Recognition of ribosomal protein bS16 by a nanobody

The surface that the nanobody covered on bS16, a protein of the bacterial small ribosomal subunit, centred on the end of a helix and the loop leading out of it. It extended to the N-terminus and a strand on one side, and to another helix and the C-terminal tail on the other. All structures and outcomes here came from computation, and no affinity was measured.

Target sequence: MLTIRLSRIGKKKKPYYRVVVIERTRPRDGRVKEAVGTYDPLKKPAEIKLDAERIKHWIGLGAQPSDTVRSFLRQQKIA

Starting nanobody: DVQLVESGGGLVQAGGSLRLSCAASGFTFSKSNFYWGRQAPGKGREWVSGITAYDGDTAYASSVKGRFTISRDNAKNTLYLQMNNLKPEDTALYYCVKRGLVYDYAGYVNGGGDYWGQGTQVTVSS

Here is the predicted structure of the unmutated complex.
């Protein structure tokens, strides 16, 4: 399954996320195809940065955005 | 009505090759994005390879990269998957899939869902 989802990065107590295109082939890990954005929930307002052209590319290739990523896309009028 | 009809599957020995075809009708083929999916017995559906309409960009699952080639023929409304150096783990029901996602007139994602064919069986013996 090819998906576009959040991947948590950053330090303990400081959540920060990449938006990644990821190939899930096994339960143990997924293979990240590309990082296509970031999400910083600690900013006011929360900061969402998306690479629209790369996201549209991967959606066309068969990627399925998670519900959270779909919400971000609608909010920013992408794809 | 969207119709997708896969063909070209069969029984093949490991190391062999097959070419899958997907005949499509009921929509504008040249403006559509496609992928191949597969489902092995007892496993979930797996994305295999995708191809875009606008520039023919392609991408492949790690397990098939270098062995499989996706292509399209807009004149024949046909999607292809050339499968070389087949392995027993490639045994699956292979599906042609049309993306239903388009920009709507407001610029939002309009998720009409994917359209799936009936599938063609590929069985690779050791």
């Amino acid at each position: 399954m090819l998906t576009i989802r959040l991947s948590r990065i950053g330090k303990k107590k400081k959540p920060y996320y990449r938006v990644v295109v990821i190939e899930r082939t096994r339960p143990r890990d997924g293979r990240v195809k590309e990082a296509v954005g970031t999400y910083d929930p600690l900013k006011k307002p929360a900061e969402i940065k998306l690479d629209a052209e790369r996201i549209k590319h991967w959606i066309g290739l068969g990627a399925q955005p998670s519900d959270t990523v779909r919400s971000f896309l609608r909010q920013q009028k992408i794809a | 009505d969207v119709q997708l009809v896969e063909s070209g599957g069969g029984l093949v020995q490991a190391g062999g090759s097959l070419r899958l075809s997907c005949a499509a009708s009921g929509f504008t083929f040249s403006k559509s994005n496609f992928y191949w999916g597969r489902q092995a017995p007892g496993k979930g559906r797996e994305w295999v390879s995708g191809i875009t309409a606008y520039d023919g960009d392609t991408a492949y699952a790690s397990s098939v990269k270098g062995r499989f080639t996706i292509s399209r023929d807009n004149a024949k409304n046909t999607l292809y998957l050339q499968m070389n150096n087949l392995k027993p783990e490639d045994t699956a029901l292979y599906y042609c899939v049309k993306r239903g996602l388009v920009y709507d007139y407001a610029g939002y994602v309009n998720g009409g869902g994917d359209y799936w064919g009936q599938g063609t069986q590929v069985t690779v013996s050791s």

Residues were numbered sequentially along each chain, without an antibody numbering scheme. Each candidate was a set of nanobody mutations made together in the parent sequence, meaning the best design up to that point, and was compared with it.

The first candidate combined Y35D in CDR1 with T52V and D57R in CDR2, and was predicted to be severely damaging. In the parent, Y35 had rested on target G62, T52 on target G60 and L61, and D57 on target H57. The candidate yielded no reliable binding pose. Glycines leave backbone exposed for a ring to lie against, so replacing tyrosine with a short carboxylate may have been costly, as may the charge reversal at 57.

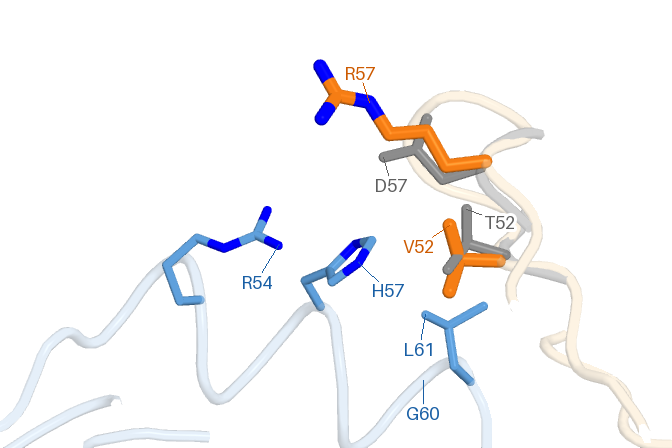
T52V and D57R overlaid on the parent pose near target H57, G60 and L61, with old side chains gray, new ones orange and target residues blue. Each close-up shows one of several predicted models, with close polar atoms joined by dashes; a bond that most other predictions lack is treated as absent in the text.

N33V in CDR1, with Y103T and Y108I in CDR3, was also predicted to be highly damaging. N33 had lain against target G60, while Y103 and Y108 had reached target A79 and R74, respectively. The model could not place this candidate with confidence. Small branched side chains may have been unable to span the distances that the rings covered.

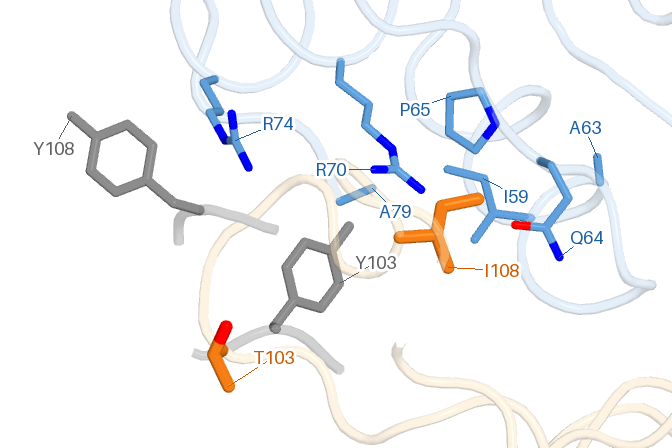
Y108I and Y103T overlaid on the parent pose, with target R70, R74 and A79.

For A59I in CDR2, with Y108E and D114L in CDR3, the prediction was again strongly damaging. A59 had fitted against target W58, Y108 had met target R74, and D114 had hydrogen-bonded to target Q64. No dependable complex emerged. Leucine cannot make that side-chain bond, and isoleucine may have crowded the tryptophan.

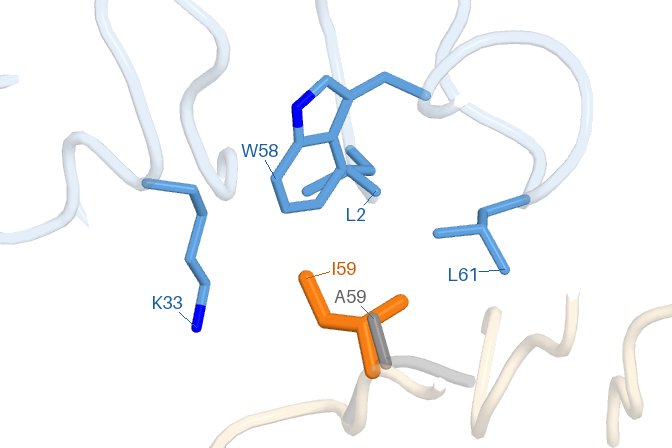
A59I beside target L2, K33, W58 and L61.

G50P in CDR2, Y103F and Y108P were together predicted to be very damaging. G50 had only grazed target L61, and the tyrosines had supplied the contacts with target A79 and R74. The new pose was uncertain. Proline restricts the backbone and removes an amide hydrogen, so either proline could have disturbed the nanobody itself.

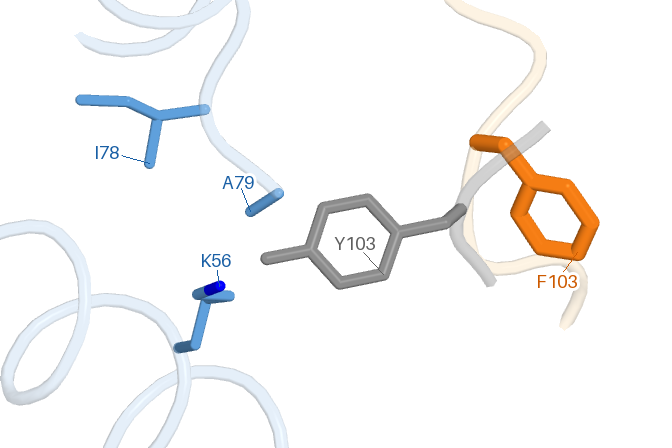
Y103F overlaid on the parent pose, near target K56, I78 and A79.

The candidate carrying T52S, D57L and the CDR3 mutation L101R was predicted to be damaging, though less so than the preceding ones. L101 had made no consistent contact, whereas T52 and D57 had covered target G60, L61 and H57. Again the binding mode was unresolved. Serine offered less packing surface than threonine, and leucine removed a polar partner for the histidine, both plausible costs.

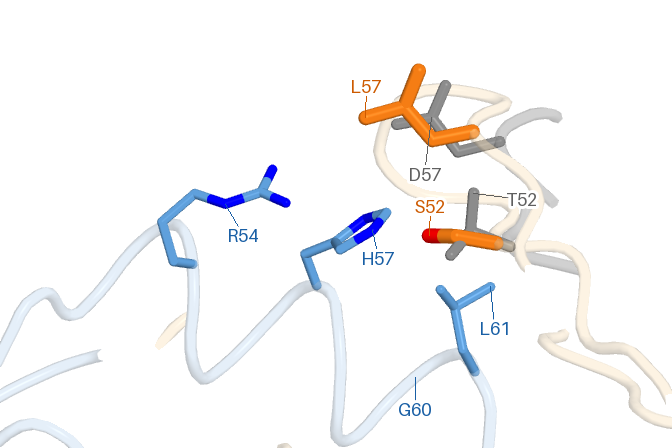
D57L and T52S near target H57, G60 and L61.

Combining N33W, G50M and V109I in CDR3 was predicted to be heavily damaging. The original residues had met target G60, L61 and L73, respectively, with G50 making only a glancing contact. Every replacement was larger, and no credible pose was found. Crowding around the end of the target helix was one possible cause.

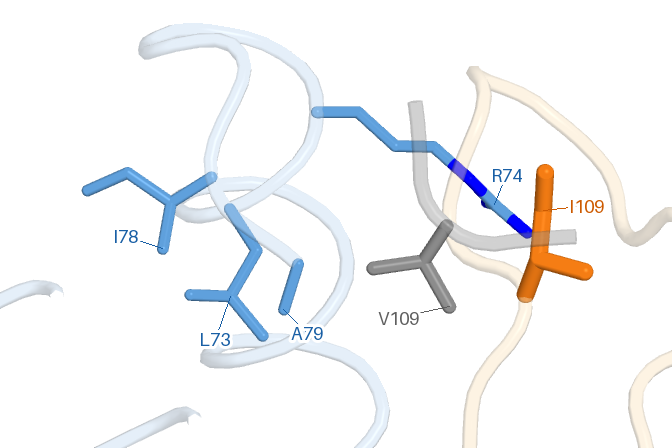
V109I overlaid on the parent pose, with target L73, R74, I78 and A79.

G50N, joined by G107V and V109F in CDR3, proved severely damaging in the prediction. G50 had brushed target L61, G107 had lacked a regular partner, and V109 had leaned on target L73. The candidate could not be positioned reliably. Glycine permits backbone angles that other residues resist, so these mutations may have altered the nanobody's shape as well as adding bulk.

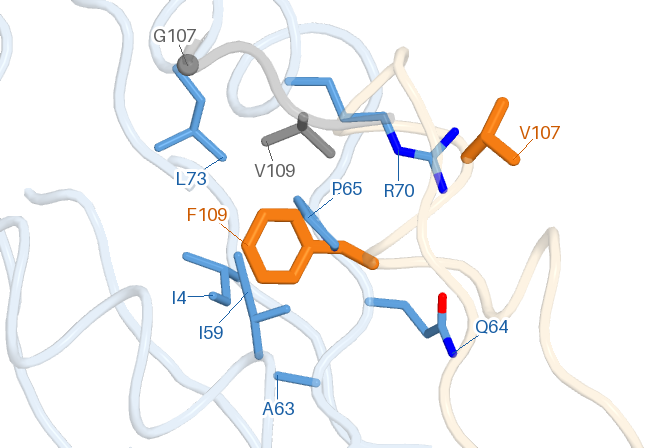
V109F and G107V overlaid on the parent pose, near target I59, P65, R70 and L73.

D55N in CDR2, with A106E and V109S in CDR3, was predicted to be advantageous, and this candidate became the parent sequence. Positions 55 and 106 had no persistent contact before or after, and S109 gave up the packing of valine against target L73. These contacts did not explain the gain, although they suggested that the valine was dispensable.

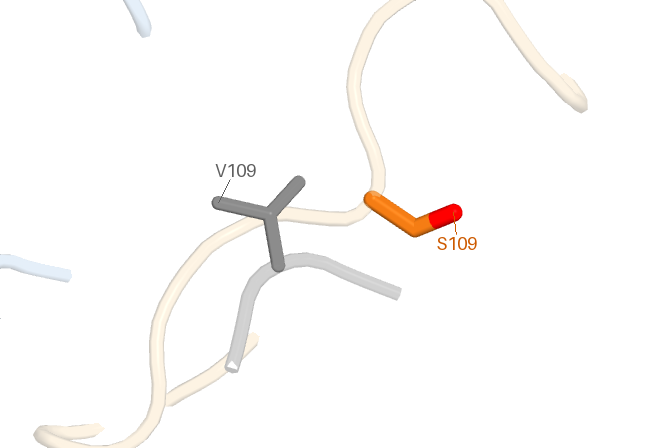
V109S, with the earlier nanobody overlaid on the new pose and no target residue close enough to draw.

In this new parent, N33S, Y35K and D114R were predicted to be strongly damaging. The replaced residues had packed against target G60 and G62 and bonded to target Q64. No trustworthy pose remained. Besides removing a ring and a hydrogen-bond acceptor, the mutations added positive charge, which may have been unwelcome near a protein rich in lysine and arginine.

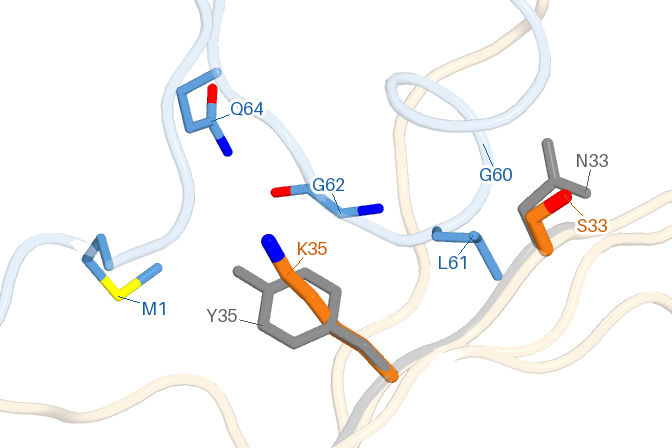
Y35K and N33S overlaid on the parent pose, with target M1, G60, G62 and Q64.

A highly damaging prediction followed for G50V, Y108Q and D114T. In the parent, G50 had skimmed target L61, Y108 now lay against target A79, and D114 still bonded to target Q64. The candidate's placement was unreliable. Glutamine and threonine are polar, but may have been poor substitutes for a broad ring and a carboxylate.

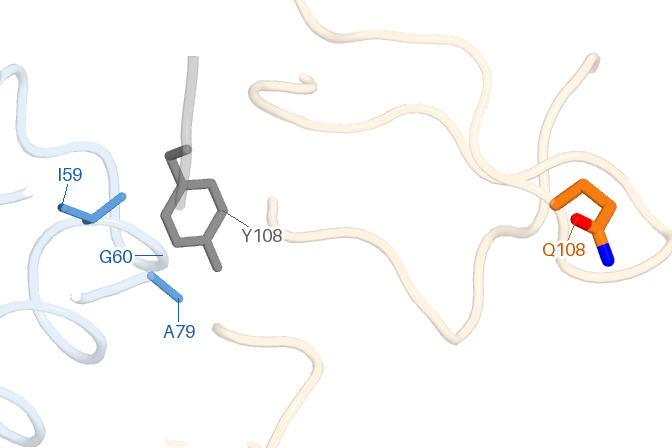
Y108Q overlaid on the parent pose, near target I59, G60 and A79.

T52L, paired with G100N in CDR3, was predicted to be advantageous, and both mutations entered the parent sequence. L52 kept the contacts of threonine with target G60 and L61 and also reached target H57. Position 100 had no lasting contact in either form, but its neighbour L101 began to pack against target I59. A hydrogen bond that nanobody D57 had made to target H57 was lost. Broader nonpolar coverage of the helix may have outweighed that loss, though the gain could not be assigned to either mutation alone.

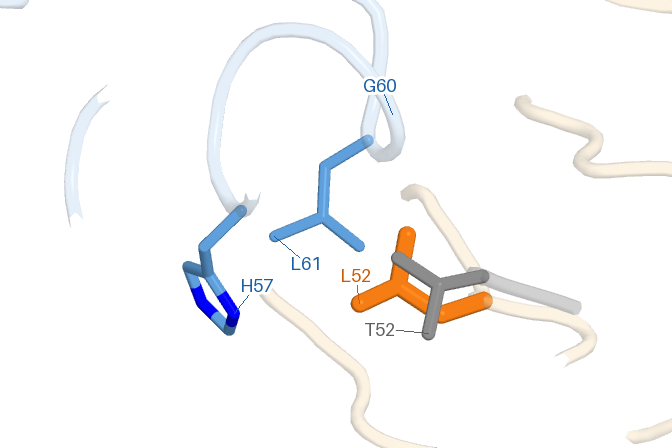
T52L against target H57, G60 and L61.

The CDR3 pair V102Y and G112D was predicted to be severely damaging. Neither position engaged the target consistently before or after, so direct contacts offered no explanation. An effect on the conformation of the loop was possible.

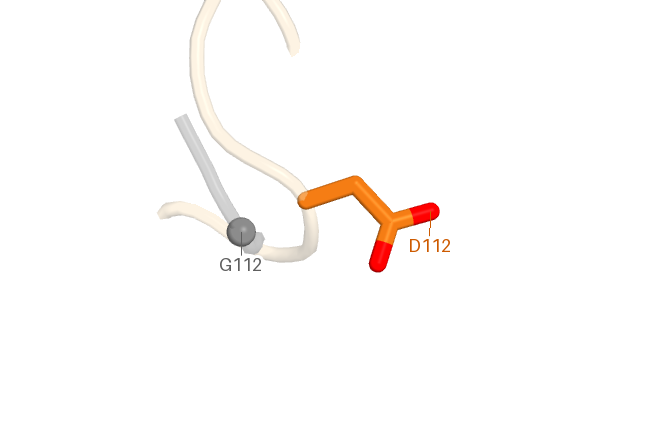
G112D, with no target residue close enough to draw.

R99K, G107I and Y108L, all in CDR3, were likewise predicted to be very damaging. R99 had hydrogen-bonded to the backbone of target I59 and A63 and lain against target G62. Lysine kept only the bond to I59 and packed against target I59 and G60. Arginine's forked guanidinium group can bridge separate carbonyls, which may explain why conserving charge did not conserve these bonds. Meanwhile, I107 lost the glycine's faint contact with target I78, and position 108 exchanged packing against target K56 for a backbone hydrogen bond with target R70. Nanobody S109 gained a bond to target R74, but L101 left target I59.

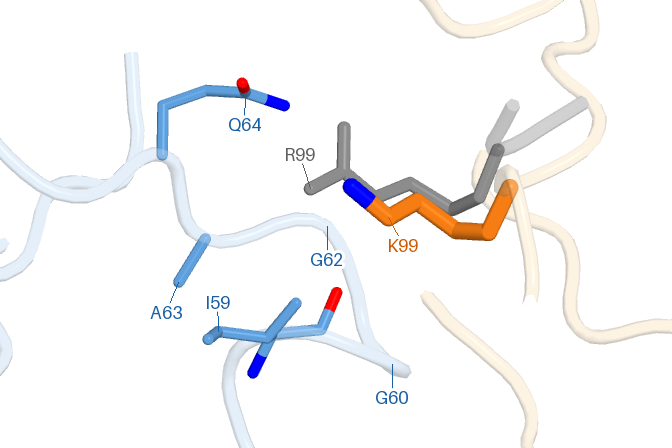
R99K near target I59, G60, G62 and A63.

The reversion L52T, together with Y54V in CDR2 and E106S, was predicted to be tolerated, with little change, and the parent sequence was retained. T52 still covered target G60 and L61 but no longer reached target H57, which regained its hydrogen bond with nanobody D57. Position 54 stayed free of regular contacts, and the marginal contact at 106 moved from target K77 and I78 to R70. Leucine packing and the aspartate bond thus appeared to be alternative ways of engaging the histidine.

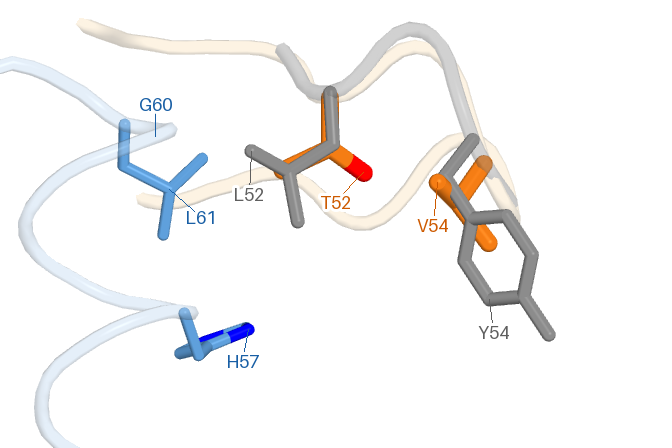
L52T and Y54V with target H57, G60 and L61.

Y35E, D57S and D114T were predicted to be heavily damaging as a group. Y35 had packed against target M1 as well as G62, D57 against target H57, and D114 had bonded to target Q64. No convincing pose was obtained. As with aspartate and lysine earlier, a charged side chain at 35 may have been a poor match for methionine and exposed backbone.

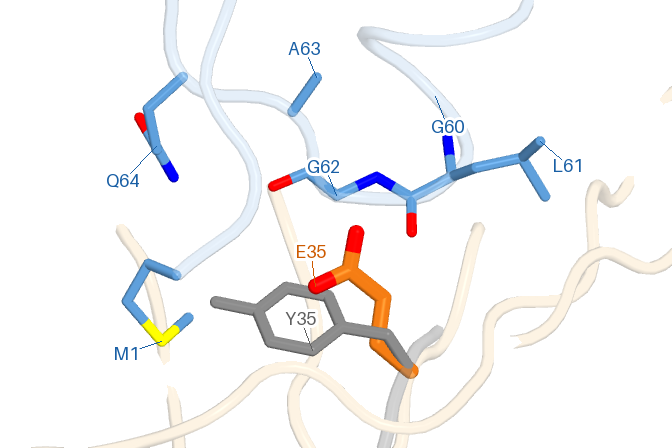
Y35E overlaid on the parent pose, near target M1, G62 and Q64.

When L52T was combined with L101Y, the result was predicted to be strongly damaging. Position 52 again released target H57, and the bond from nanobody D57 returned. Y101 still packed against target I59, but nanobody D114 lost its bond to target Q64. Because L52T had been tolerated in other company, the tyrosine was the likelier cause, perhaps by displacing the rest of CDR3.

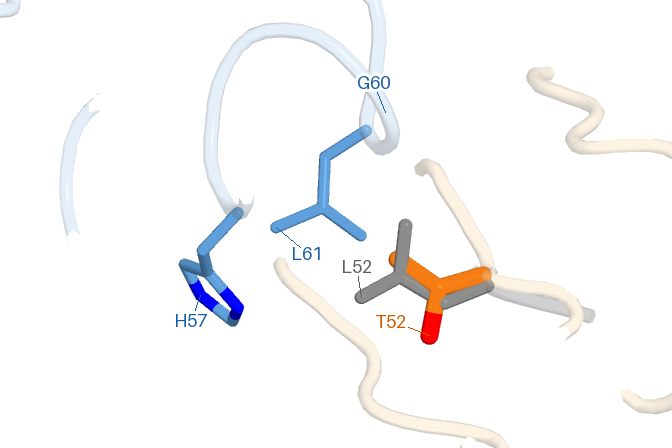
L52T beside target H57, G60 and L61.

Y54S, with L101I and Y105S in CDR3, was predicted to be advantageous and was carried into the parent sequence. Position 54 remained without a steady partner, I101 preserved the packing against target I59, and S105 brushed target K77 where tyrosine had made no consistent contact. Unmutated CDR3 residues gained more: Y103 packed against target K56, D104 formed a salt bridge with target R74, and Y108 met target L73. Removing unengaged rings or reshaping the side chain at 101 may have let the loop settle closer.

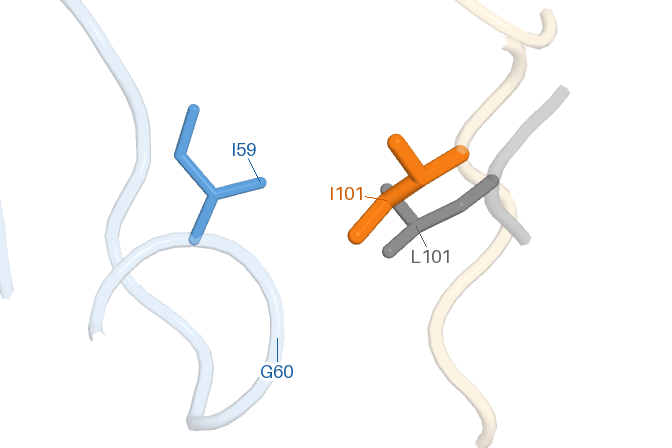
L101I near target I59 and G60.

L52Y, Y103F and G107H together were predicted to be severely damaging. Y52 added target K56 to the leucine's contacts, and F103 added target I59 to the tyrosine's. Nanobody Y35 shifted from target M1 to L61, and R99 gained packing against target G60. However, H107 lost the glycine's light contacts with target R74 and the tail from K77 to A79, the salt bridge from D104 broke, and Y108 left target L73. Extra packing on the central helix apparently did not compensate for loosening this end of the interface.

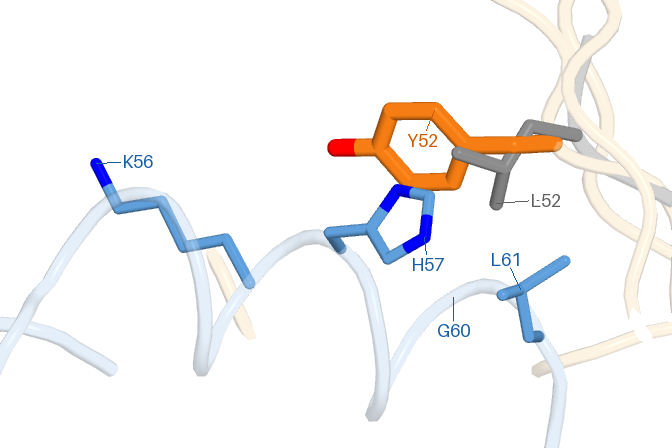
L52Y with target K56, H57, G60 and L61.

The best design overall was the candidate that introduced Y54S, L101I and Y105S, and it also inherited D55N, A106E, V109S, T52L and G100N. It was predicted to be far better than the starting nanobody, with a confidently modelled interface.

Final nanobody: DVQLVESGGGLVQAGGSLRLSCAASGFTFSKSNFYWGRQAPGKGREWVSGILASNGDTAYASSVKGRFTISRDNAKNTLYLQMNNLKPEDTALYYCVKRNIVYDSEGYSNGGGDYWGQGTQVTVSS

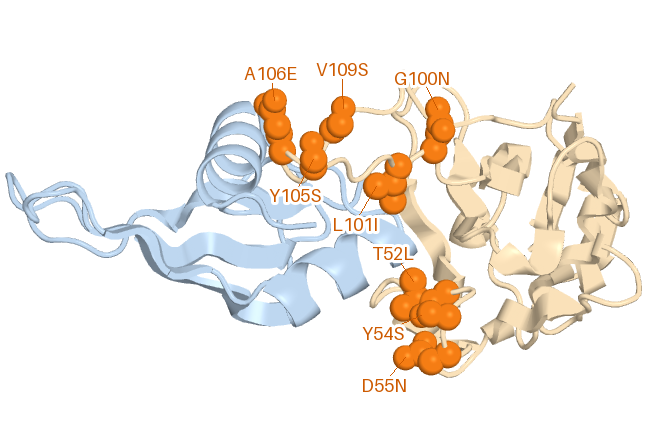
The final complex, with the target pale blue, the nanobody pale orange and side chains that differ from the start as orange spheres.

The predictions favored close coverage of the target's helix end, from K56 to L61, and the loop beyond it. On the nanobody, this meant N33 against target G60, a small A59 against target W58, leucine or threonine at 52 over target G60 and L61, D57 beside target H57, and an aliphatic residue at 101 against target I59. Arginine at 99 bonded to the backbone of target I59 and A63, and aspartate at 114 to target Q64. Nanobody Y35, W47 and W116 offered aromatic surface to target M1, with W47 also bonding to the backbone of target L61, while Y60 and S62 bonded to target K33 and E23.

Toward the C-terminus, the models favored an acidic D104 opposite target R74, Y103 against target K56 and A79, and Y108 among target I59, P65, R70 and L73, with backbone bonds to target R74 and I78. They disfavored candidates that placed a charge at 35, replaced glycine at 50, 107 or 112, put tyrosine at 101, or removed R99, Y108 or D114. Since those mutations always came with others, the warnings applied most firmly to the combinations tested.